Biochemist: How does a binder hold on to a surface crowded with carboxylates, with a leucine and a tryptophan as its main nonpolar foothold? That is the problem posed by this site on a pyrin domain-containing protein from Percomorphaceae.

The target, possibly a single domain of that protein, is: MMSEDLLNTLEDLGDEEFNKFKWFLQQTDVIQGPMTIKKSRLETTSRWDTVDLMVQTYRLSGAVEVTRRVLKRIGRNDLLCAENKRRTAAQDPD

The starting design, a 94-residue minibinder, is: SRIARRLERIIAILKKFWRKYHKQIQKVEREIRRLIEAWHAIRALPPSPESEAILRAIRREIRRLRRIKARIRAKRRAAFRELQRVKAKLRALQ

In silico complex, binder last:
């Protein structure tokens, strides 16, 4: 998985969902790792900057896992599922 | 510095291209979803030569749109890669 996939995901969130995403990045029970990203680092970050910050903090694989956990809490697991998007298209009756 | 400001302008342009391609992809995905829904609705009717022709036409259009989506996805990926390269160049100046 590439960091552009994380960016695709965050761009598909509405602004309120994105703000909620950033709020969950601060919650220790969601992150389940050695650190959370502090509120001051997130207050005005764009989606691009948020991806960069997550990759810096957790590495790419950690950023993917954190994103999956946060999307589950938001109710948007559909956004990271490349297989879900392919499954929808593959279930057309070719 | 003047070089840094030029790189920042290039980054802004690349973000705009990336977002443009992303929106185009979303538009194509919505049209594909509409066509899949129409395909299922027509498939639920009793078969006829007329309905089978419509189903074939829908499948053809979905395939055309998937090819368009793939081309736009390649452009979006190229813009993303260039964005990351320019960001790295800017960091090296600072």
């Amino acid at each position: 998985m590439m960091s552009e996939d994380l960016l695709n995901t965050l761009e598909d969130l509405g602004d309120e969902e994105f703000n909620k995403f950033k709020w969950f990045l601060q919650q220790t029970d969601v992150i389940q790792g050695p650190m959370t990203i502090k509120k001051s680092r997130l207050e005005t970050t764009s989606r691009w900057d948020t991806v960069d910050l997550m990759v810096q903090t957790y590495r790419l694989s950690g950023a993917v896992e954190v994103t999956r956990r946060v999307l589950k809490r938001i109710g948007r697991n559909d956004l990271l599922c490349a297989e879900n998007k392919r499954r929808t298209a593959a279930q057309d009756p070719d | 510095s003047r070089i840094a400001r030029r790189l920042e302008r290039i980054i802004a342009i690349l973000k705009k291209f990336w977002r443009k391609y992303h929106k185009q992809i979303q538009k194509v995905e919505r049209e594909i979803r509409r066509l899949i829904e129409a395909w299922h609705a027509i498939r639920a009717l009793p078969p006829s030569p007329e309905s089978e022709a419509i189903l074939r036409a829908i499948r053809r259009e979905i395939r055309r749109l998937r090819r368009i989506k793939a081309r736009i996805r390649a452009k979006r990926r190229a813009a993303f890669r260039e964005l990351q390269r320019v960001k790295a160049k800017l960091r090296a100046l600072q």

Structural biologist: The structures and outcomes here all come from comparing computed models, not from measurement. Two binder helices face the site. Trp18 on the first and Phe80 and Leu83 on the second cover the area around target Leu7 and Trp48, while basic and polar side chains meet the acids.

Biochemist: With that as the baseline, is His22Lys/Arg66Tyr a stronger binder or a weaker one?

Structural biologist: Weaker, by prediction. Binder His22 hydrogen-bonds to target Asp12, and Arg66 pairs with target Asp92 and Asp94. The variant cannot be placed reliably, and neither mutation can be blamed alone.

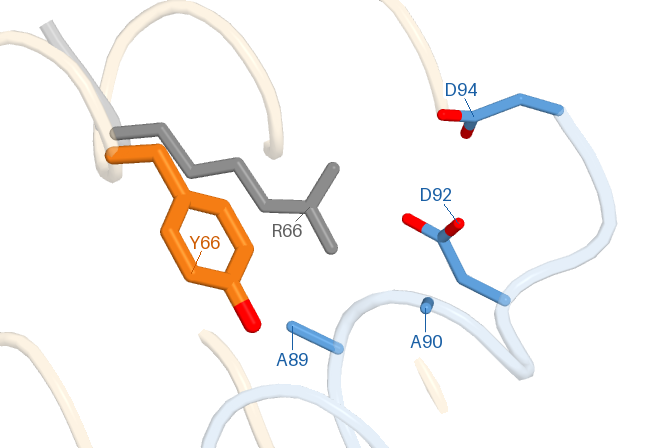
Arg66Tyr overlaid on the earlier pose near target Asp92 and Asp94, with the old side chain gray, the new one orange and target residues blue. Throughout, dashed lines are the polar contacts of just the one model drawn; the discussion ignores those that don't recur across predictions.

Biochemist: Would Arg76Ser help or hurt the interaction?

Structural biologist: It is predicted to hurt. Arg76, on the second helix, forms a salt bridge with target Glu4. The variant's pose is uncertain, but serine plausibly lacks the reach and charge this acidic spot favors.

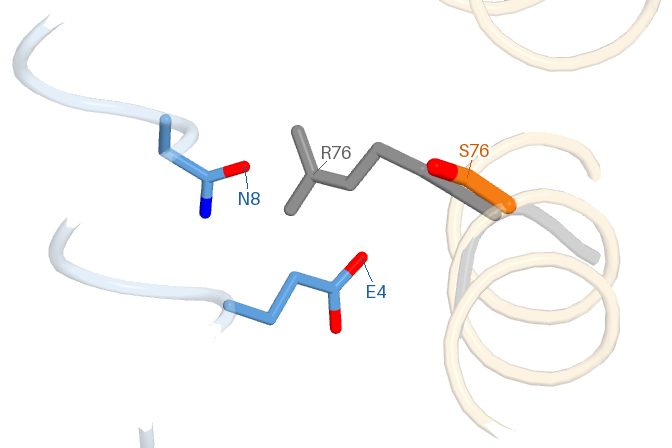
Arg76Ser overlaid on the earlier pose, with target Glu4 and Asn8.

Biochemist: Is Arg91Leu likely to gain or lose affinity?

Structural biologist: Likely neither; predicted affinity holds. Near the end of the second helix, neither side chain keeps a target contact. The baseline stays.

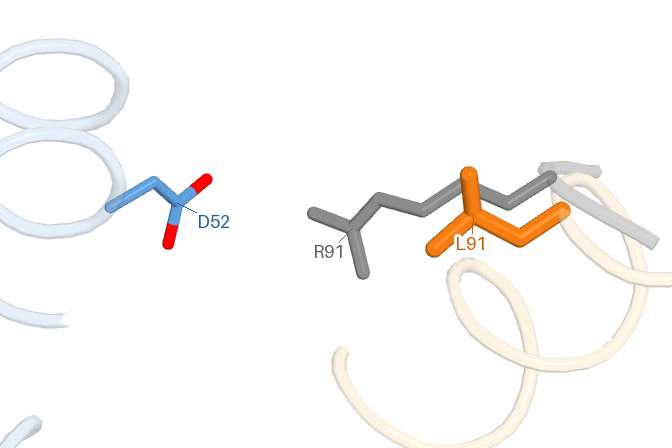
Arg91Leu with target Asp52.

Biochemist: Is Arg76Ala stronger or weaker than the baseline?

Structural biologist: Weaker in the models, with no dependable pose. A methyl group cannot replace the bridge to target Glu4, which again suggests that short, neutral residues suit this position poorly.

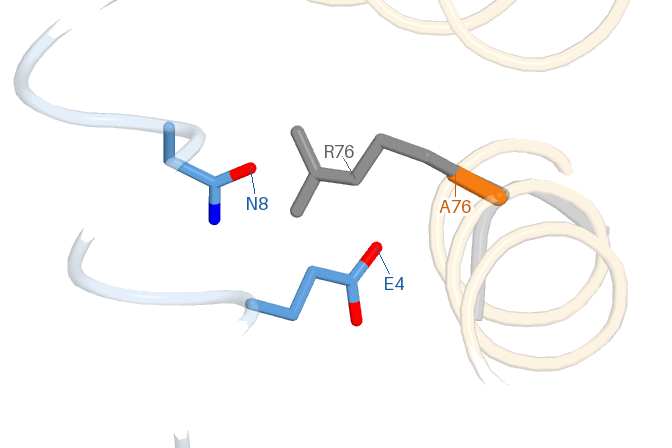
Arg76Ala overlaid on the earlier pose, with target Glu4 and Asn8.

Biochemist: Does Gln26Arg help or hurt?

Structural biologist: It helps greatly in the prediction and becomes the baseline. On the first helix, glutamine hydrogen-bonds to target Asp12, whereas arginine forms salt bridges with both Asp12 and Glu83. It also lies against target Arg86, a like charge, but the pose shifts and binder Glu29 pairs with that residue. This network probably outweighs the contacts lost at target Asp92 and Pro93.

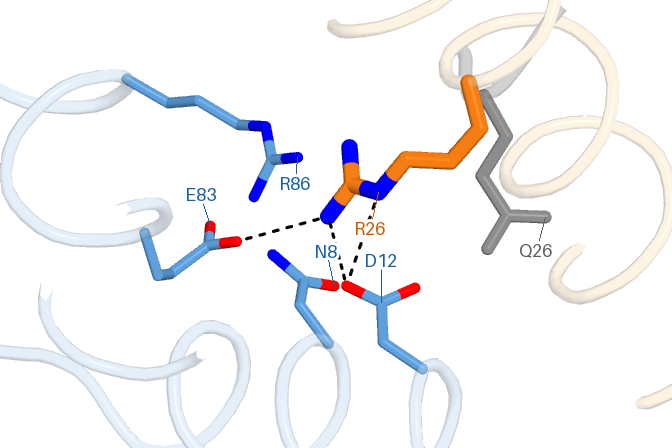
Gln26Arg with target Asp12, Glu83 and Arg86.

Biochemist: Should Trp18Glu/Phe80Trp gain affinity or lose it?

Structural biologist: Neither; computed affinity is about level, so the pair is not kept. Binder Trp18 hydrogen-bonds to target Glu4 and rests on Leu7, Asn8, Glu11 and Trp48. Glutamate instead bonds to target Ser46 and the backbone of Arg47 and Trp48, while binder Trp80 keeps phenylalanine's partners. The pose is different, so this says little about whether the original arrangement can spare Trp18.

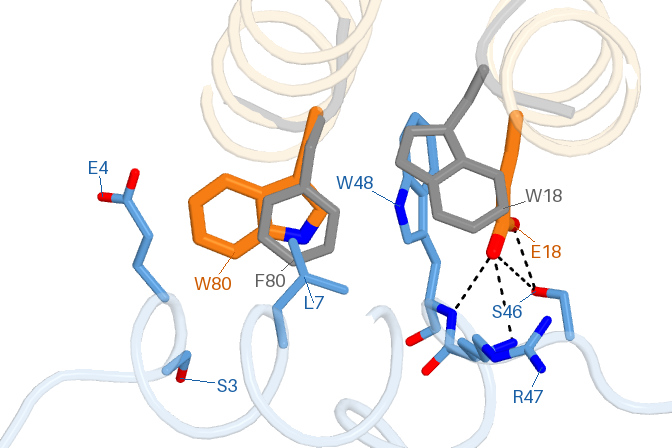
Trp18Glu/Phe80Trp with the old binder overlaid on the new pose, near target Glu4, Leu7, Ser46, Arg47 and Trp48.

Biochemist: Does Arg26Ser make a stronger binder or a weaker one?

Structural biologist: A far weaker one, as modelled. Serine only grazes target Asp12. The bridges to Asp12 and Glu83 vanish, as does binder Glu29's pairing with target Arg86, suggesting that arginine supports the whole network.

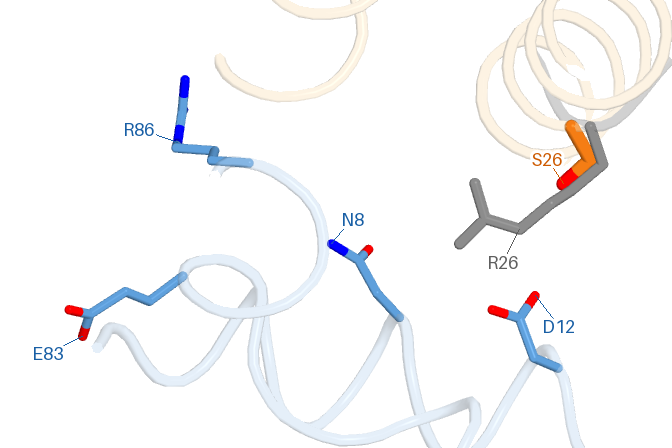
Arg26Ser with target Asp12, Glu83 and Arg86.

Biochemist: Would Ile36Arg/Arg76Lys help or hurt?

Structural biologist: It is predicted to help, and both mutations enter the baseline. Position 36, on the first helix, has no stable contact before or after. Lys76 trades the bridge with target Glu4 for a hydrogen bond to Asn8, and binder Trp18 regains packing against target Glu4. Lysine looks the likelier contributor, but this step cannot separate them.

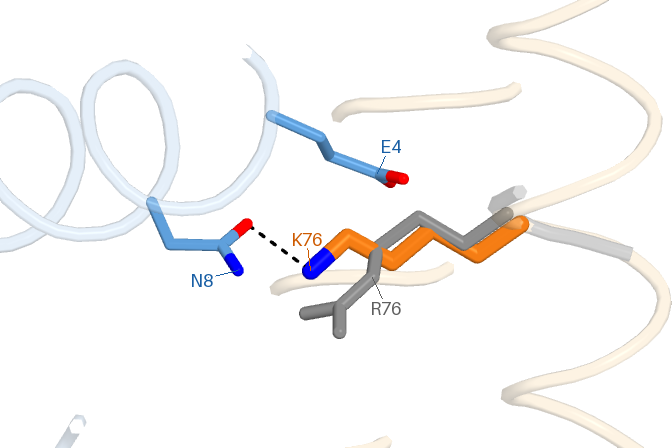
Arg76Lys with target Glu4 and Asn8.

Biochemist: Is affinity likely to rise or fall with Glu29Trp?

Structural biologist: It is expected to fall. Glutamate pairs with target Arg86, while tryptophan finds no lasting partner. The pose shifts and binder Arg26 loses target Glu83. New packing at target Pro93 apparently cannot repay those charge pairs.

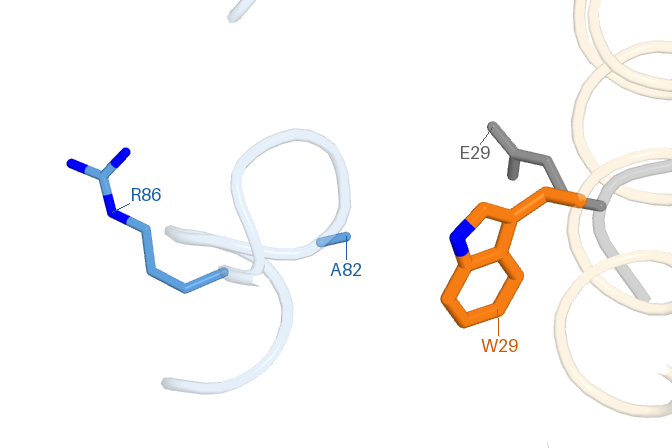
Glu29Trp with target Ala82 and Arg86.

Biochemist: Which describes Arg66Lys, stronger or weaker?

Structural biologist: Neither; it is predicted to bind equivalently. In this baseline, Arg66 on the second helix has no persistent contact, and lysine merely brushes target Asp94. Arginine stays.

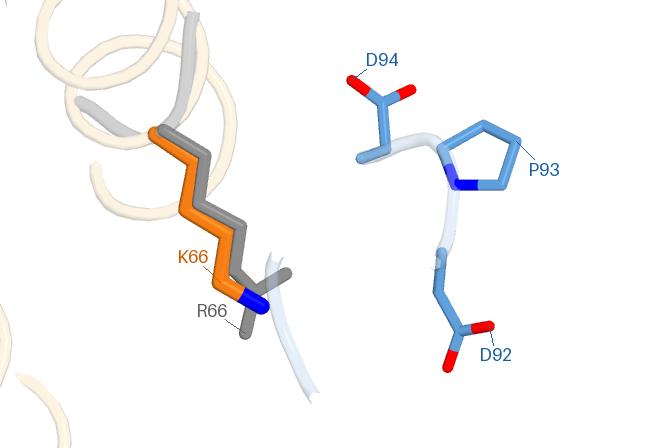
Arg66Lys with target Asp92, Pro93 and Asp94.

Biochemist: Does Phe80Lys help the interaction or hurt it?

Structural biologist: It hurts badly in the models. Phenylalanine lies against target Glu4 and Leu7, whereas lysine settles on Trp48, and binder Trp18 loses its hold on target Glu4. Despite the surrounding acids, this position seems to need a nonpolar ring more than a positive charge.

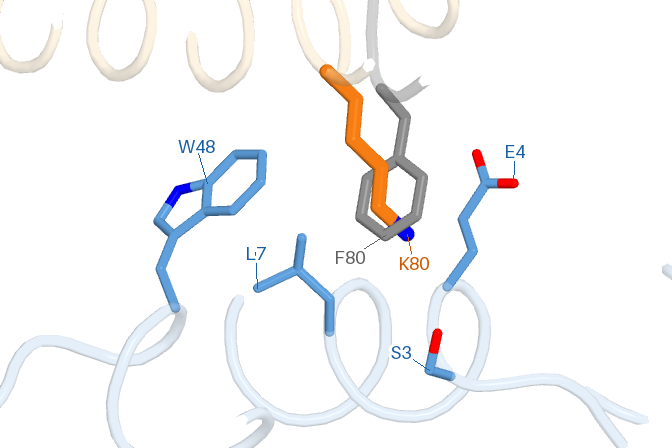
Phe80Lys with target Ser3, Glu4, Leu7 and Trp48.

Biochemist: Would Arg59Ile gain or lose affinity?

Structural biologist: Computed affinity holds, and the baseline is unchanged. Neither residue at this second-helix position engages the target consistently.

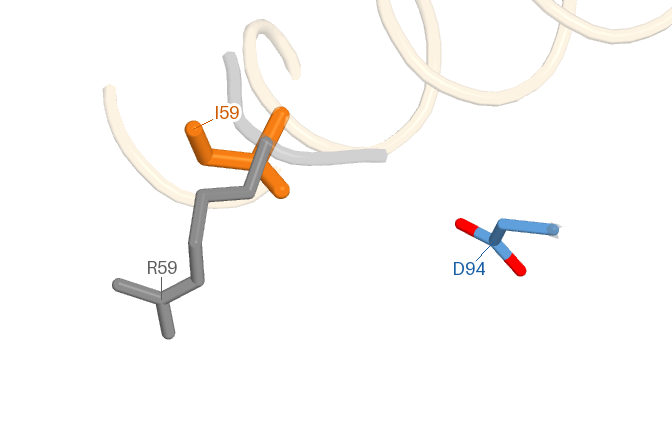
Arg59Ile with target Asp94.

Biochemist: Is Trp18Tyr/Lys87Arg a stronger or a weaker binder?

Structural biologist: The prediction is weaker. Tyrosine hydrogen-bonds to target Glu4 and Asn8 but gives up tryptophan's packing against Asn8, Glu11 and Trp48. Binder Arg87 keeps lysine's bridge to target Asp52 and adds contacts with Asp49 and Trp48. The smaller ring may be the cost, though the mutations are not tested apart.

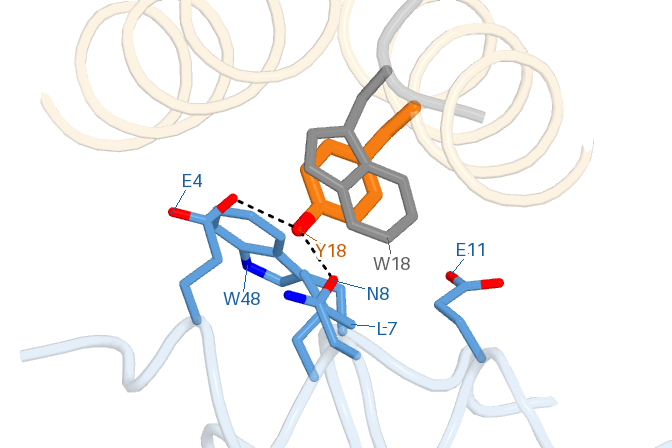
Trp18Tyr with target Glu4, Leu7, Asn8, Glu11 and Trp48.

Biochemist: Would Arg26Gln help or hurt?

Structural biologist: Hurt, according to the models. Glutamine hydrogen-bonds to target Asp12 but gives up the salt bridges to Asp12 and Glu83. As with serine, polarity alone seems a poor substitute for charge and length.

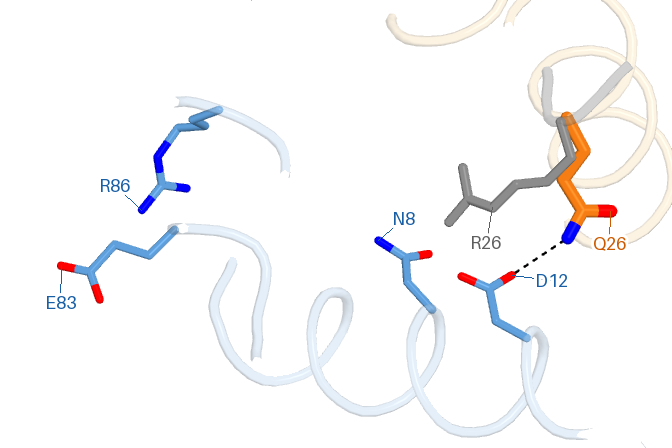
Arg26Gln with target Asp12, Glu83 and Arg86.

Biochemist: Is Trp18Ser/Arg63His likely to gain or lose affinity?

Structural biologist: It is predicted to lose. Serine only skims target Leu7 and Glu11 where the indole packs broadly, and binder Arg19 loses its bridge to target Glu11. Position 63, on the second helix, has no firm contact either way, so the missing ring is the likelier cause, though unproven.

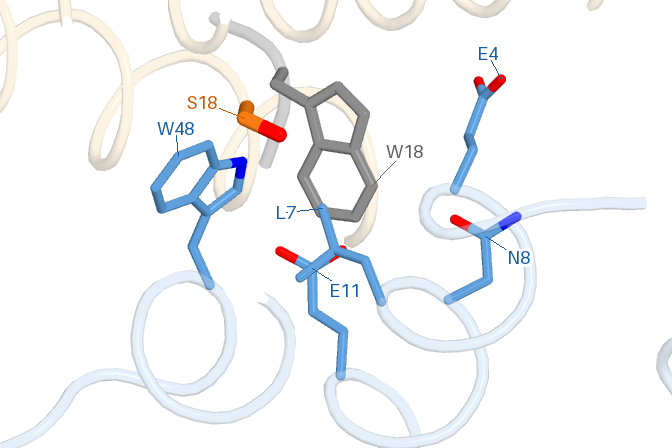
Trp18Ser with target Glu4, Leu7, Asn8, Glu11 and Trp48.

Biochemist: Does Leu83Val bind more strongly or more weakly?

Structural biologist: More strongly, by prediction, and it joins the baseline. Both side chains sit against target Trp48 from the second helix. The smaller valine may fit the indole better, but the contacts do not explain the gain.

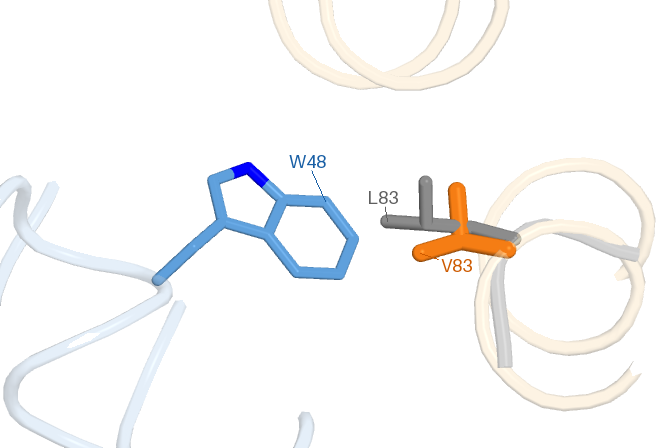
Leu83Val with target Trp48.

Biochemist: Does Arg59Gly help or hurt?

Structural biologist: Neither, really, as computed, so it is not kept. Arg59 now touches target Asp94. Glycine loses that contact, and those of binder Arg36 with target Pro93 and binder Arg66 with target Asp92 go too. The target's tail appears to contribute little.

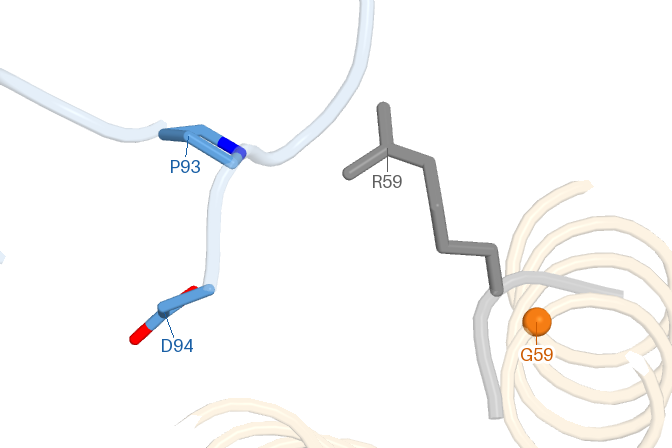
Arg59Gly with target Pro93 and Asp94.

Biochemist: Should Arg36Ile gain or lose affinity?

Structural biologist: Predicted affinity holds, and arginine stays. Isoleucine drops the contact with target Pro93, and the binder also lets go of Asp92 and Asp94. This neutral reversal points to Lys76 as the source of the earlier paired gain.

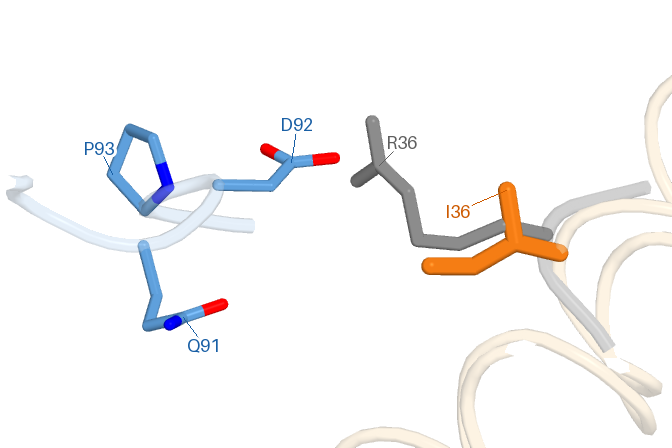
Arg36Ile with target Gln91, Asp92 and Pro93.

Biochemist: Which design comes out best overall?

Structural biologist: The one carrying Gln26Arg/Ile36Arg/Arg76Lys/Leu83Val. It is predicted to bind far better than the start, with a confidently modelled interface.

Its sequence is: SRIARRLERIIAILKKFWRKYHKQIRKVEREIRRLREAWHAIRALPPSPESEAILRAIRREIRRLRRIKARIRAKKRAAFREVQRVKAKLRALQ

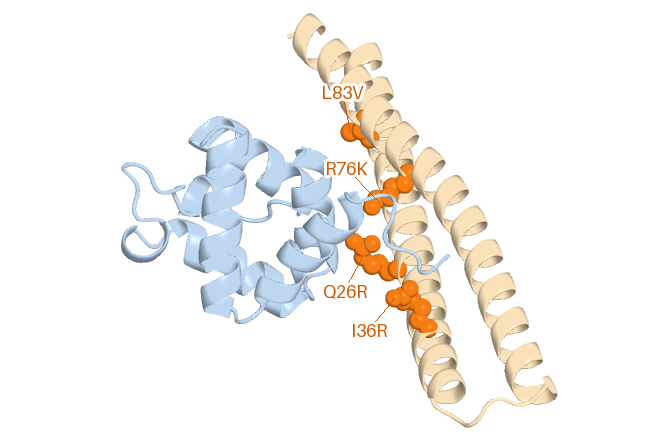
The final complex, with the target pale blue, the binder pale orange and side chains that differ from the start as orange spheres.

Biochemist: What does this target want from a binder?

Structural biologist: The predictions favor a nonpolar center flanked by well-placed charges. Over target Leu7 and Trp48, that means a broad ring at binder position 18, an aromatic at 80 and a compact valine at 83. Alongside, binder Arg26 spans target Asp12 and Glu83, binder Glu29 answers target Arg86, and binder position 76 prefers a long basic residue, apparently lysine reaching target Asn8. Binder Arg19, His22 and Lys87 also meet target Glu11, Asp12 and Asp52, respectively, though their separate worth is untested.

The models disfavor neutral replacements at binder position 26, short residues at 76, tryptophan at 29, lysine at 80 and probably a smaller residue at 18 in this pose. Changes at 36, 59, 66 and 91 alone make little predicted difference, so positive charge seems to pay only in particular places, even on so acidic a site.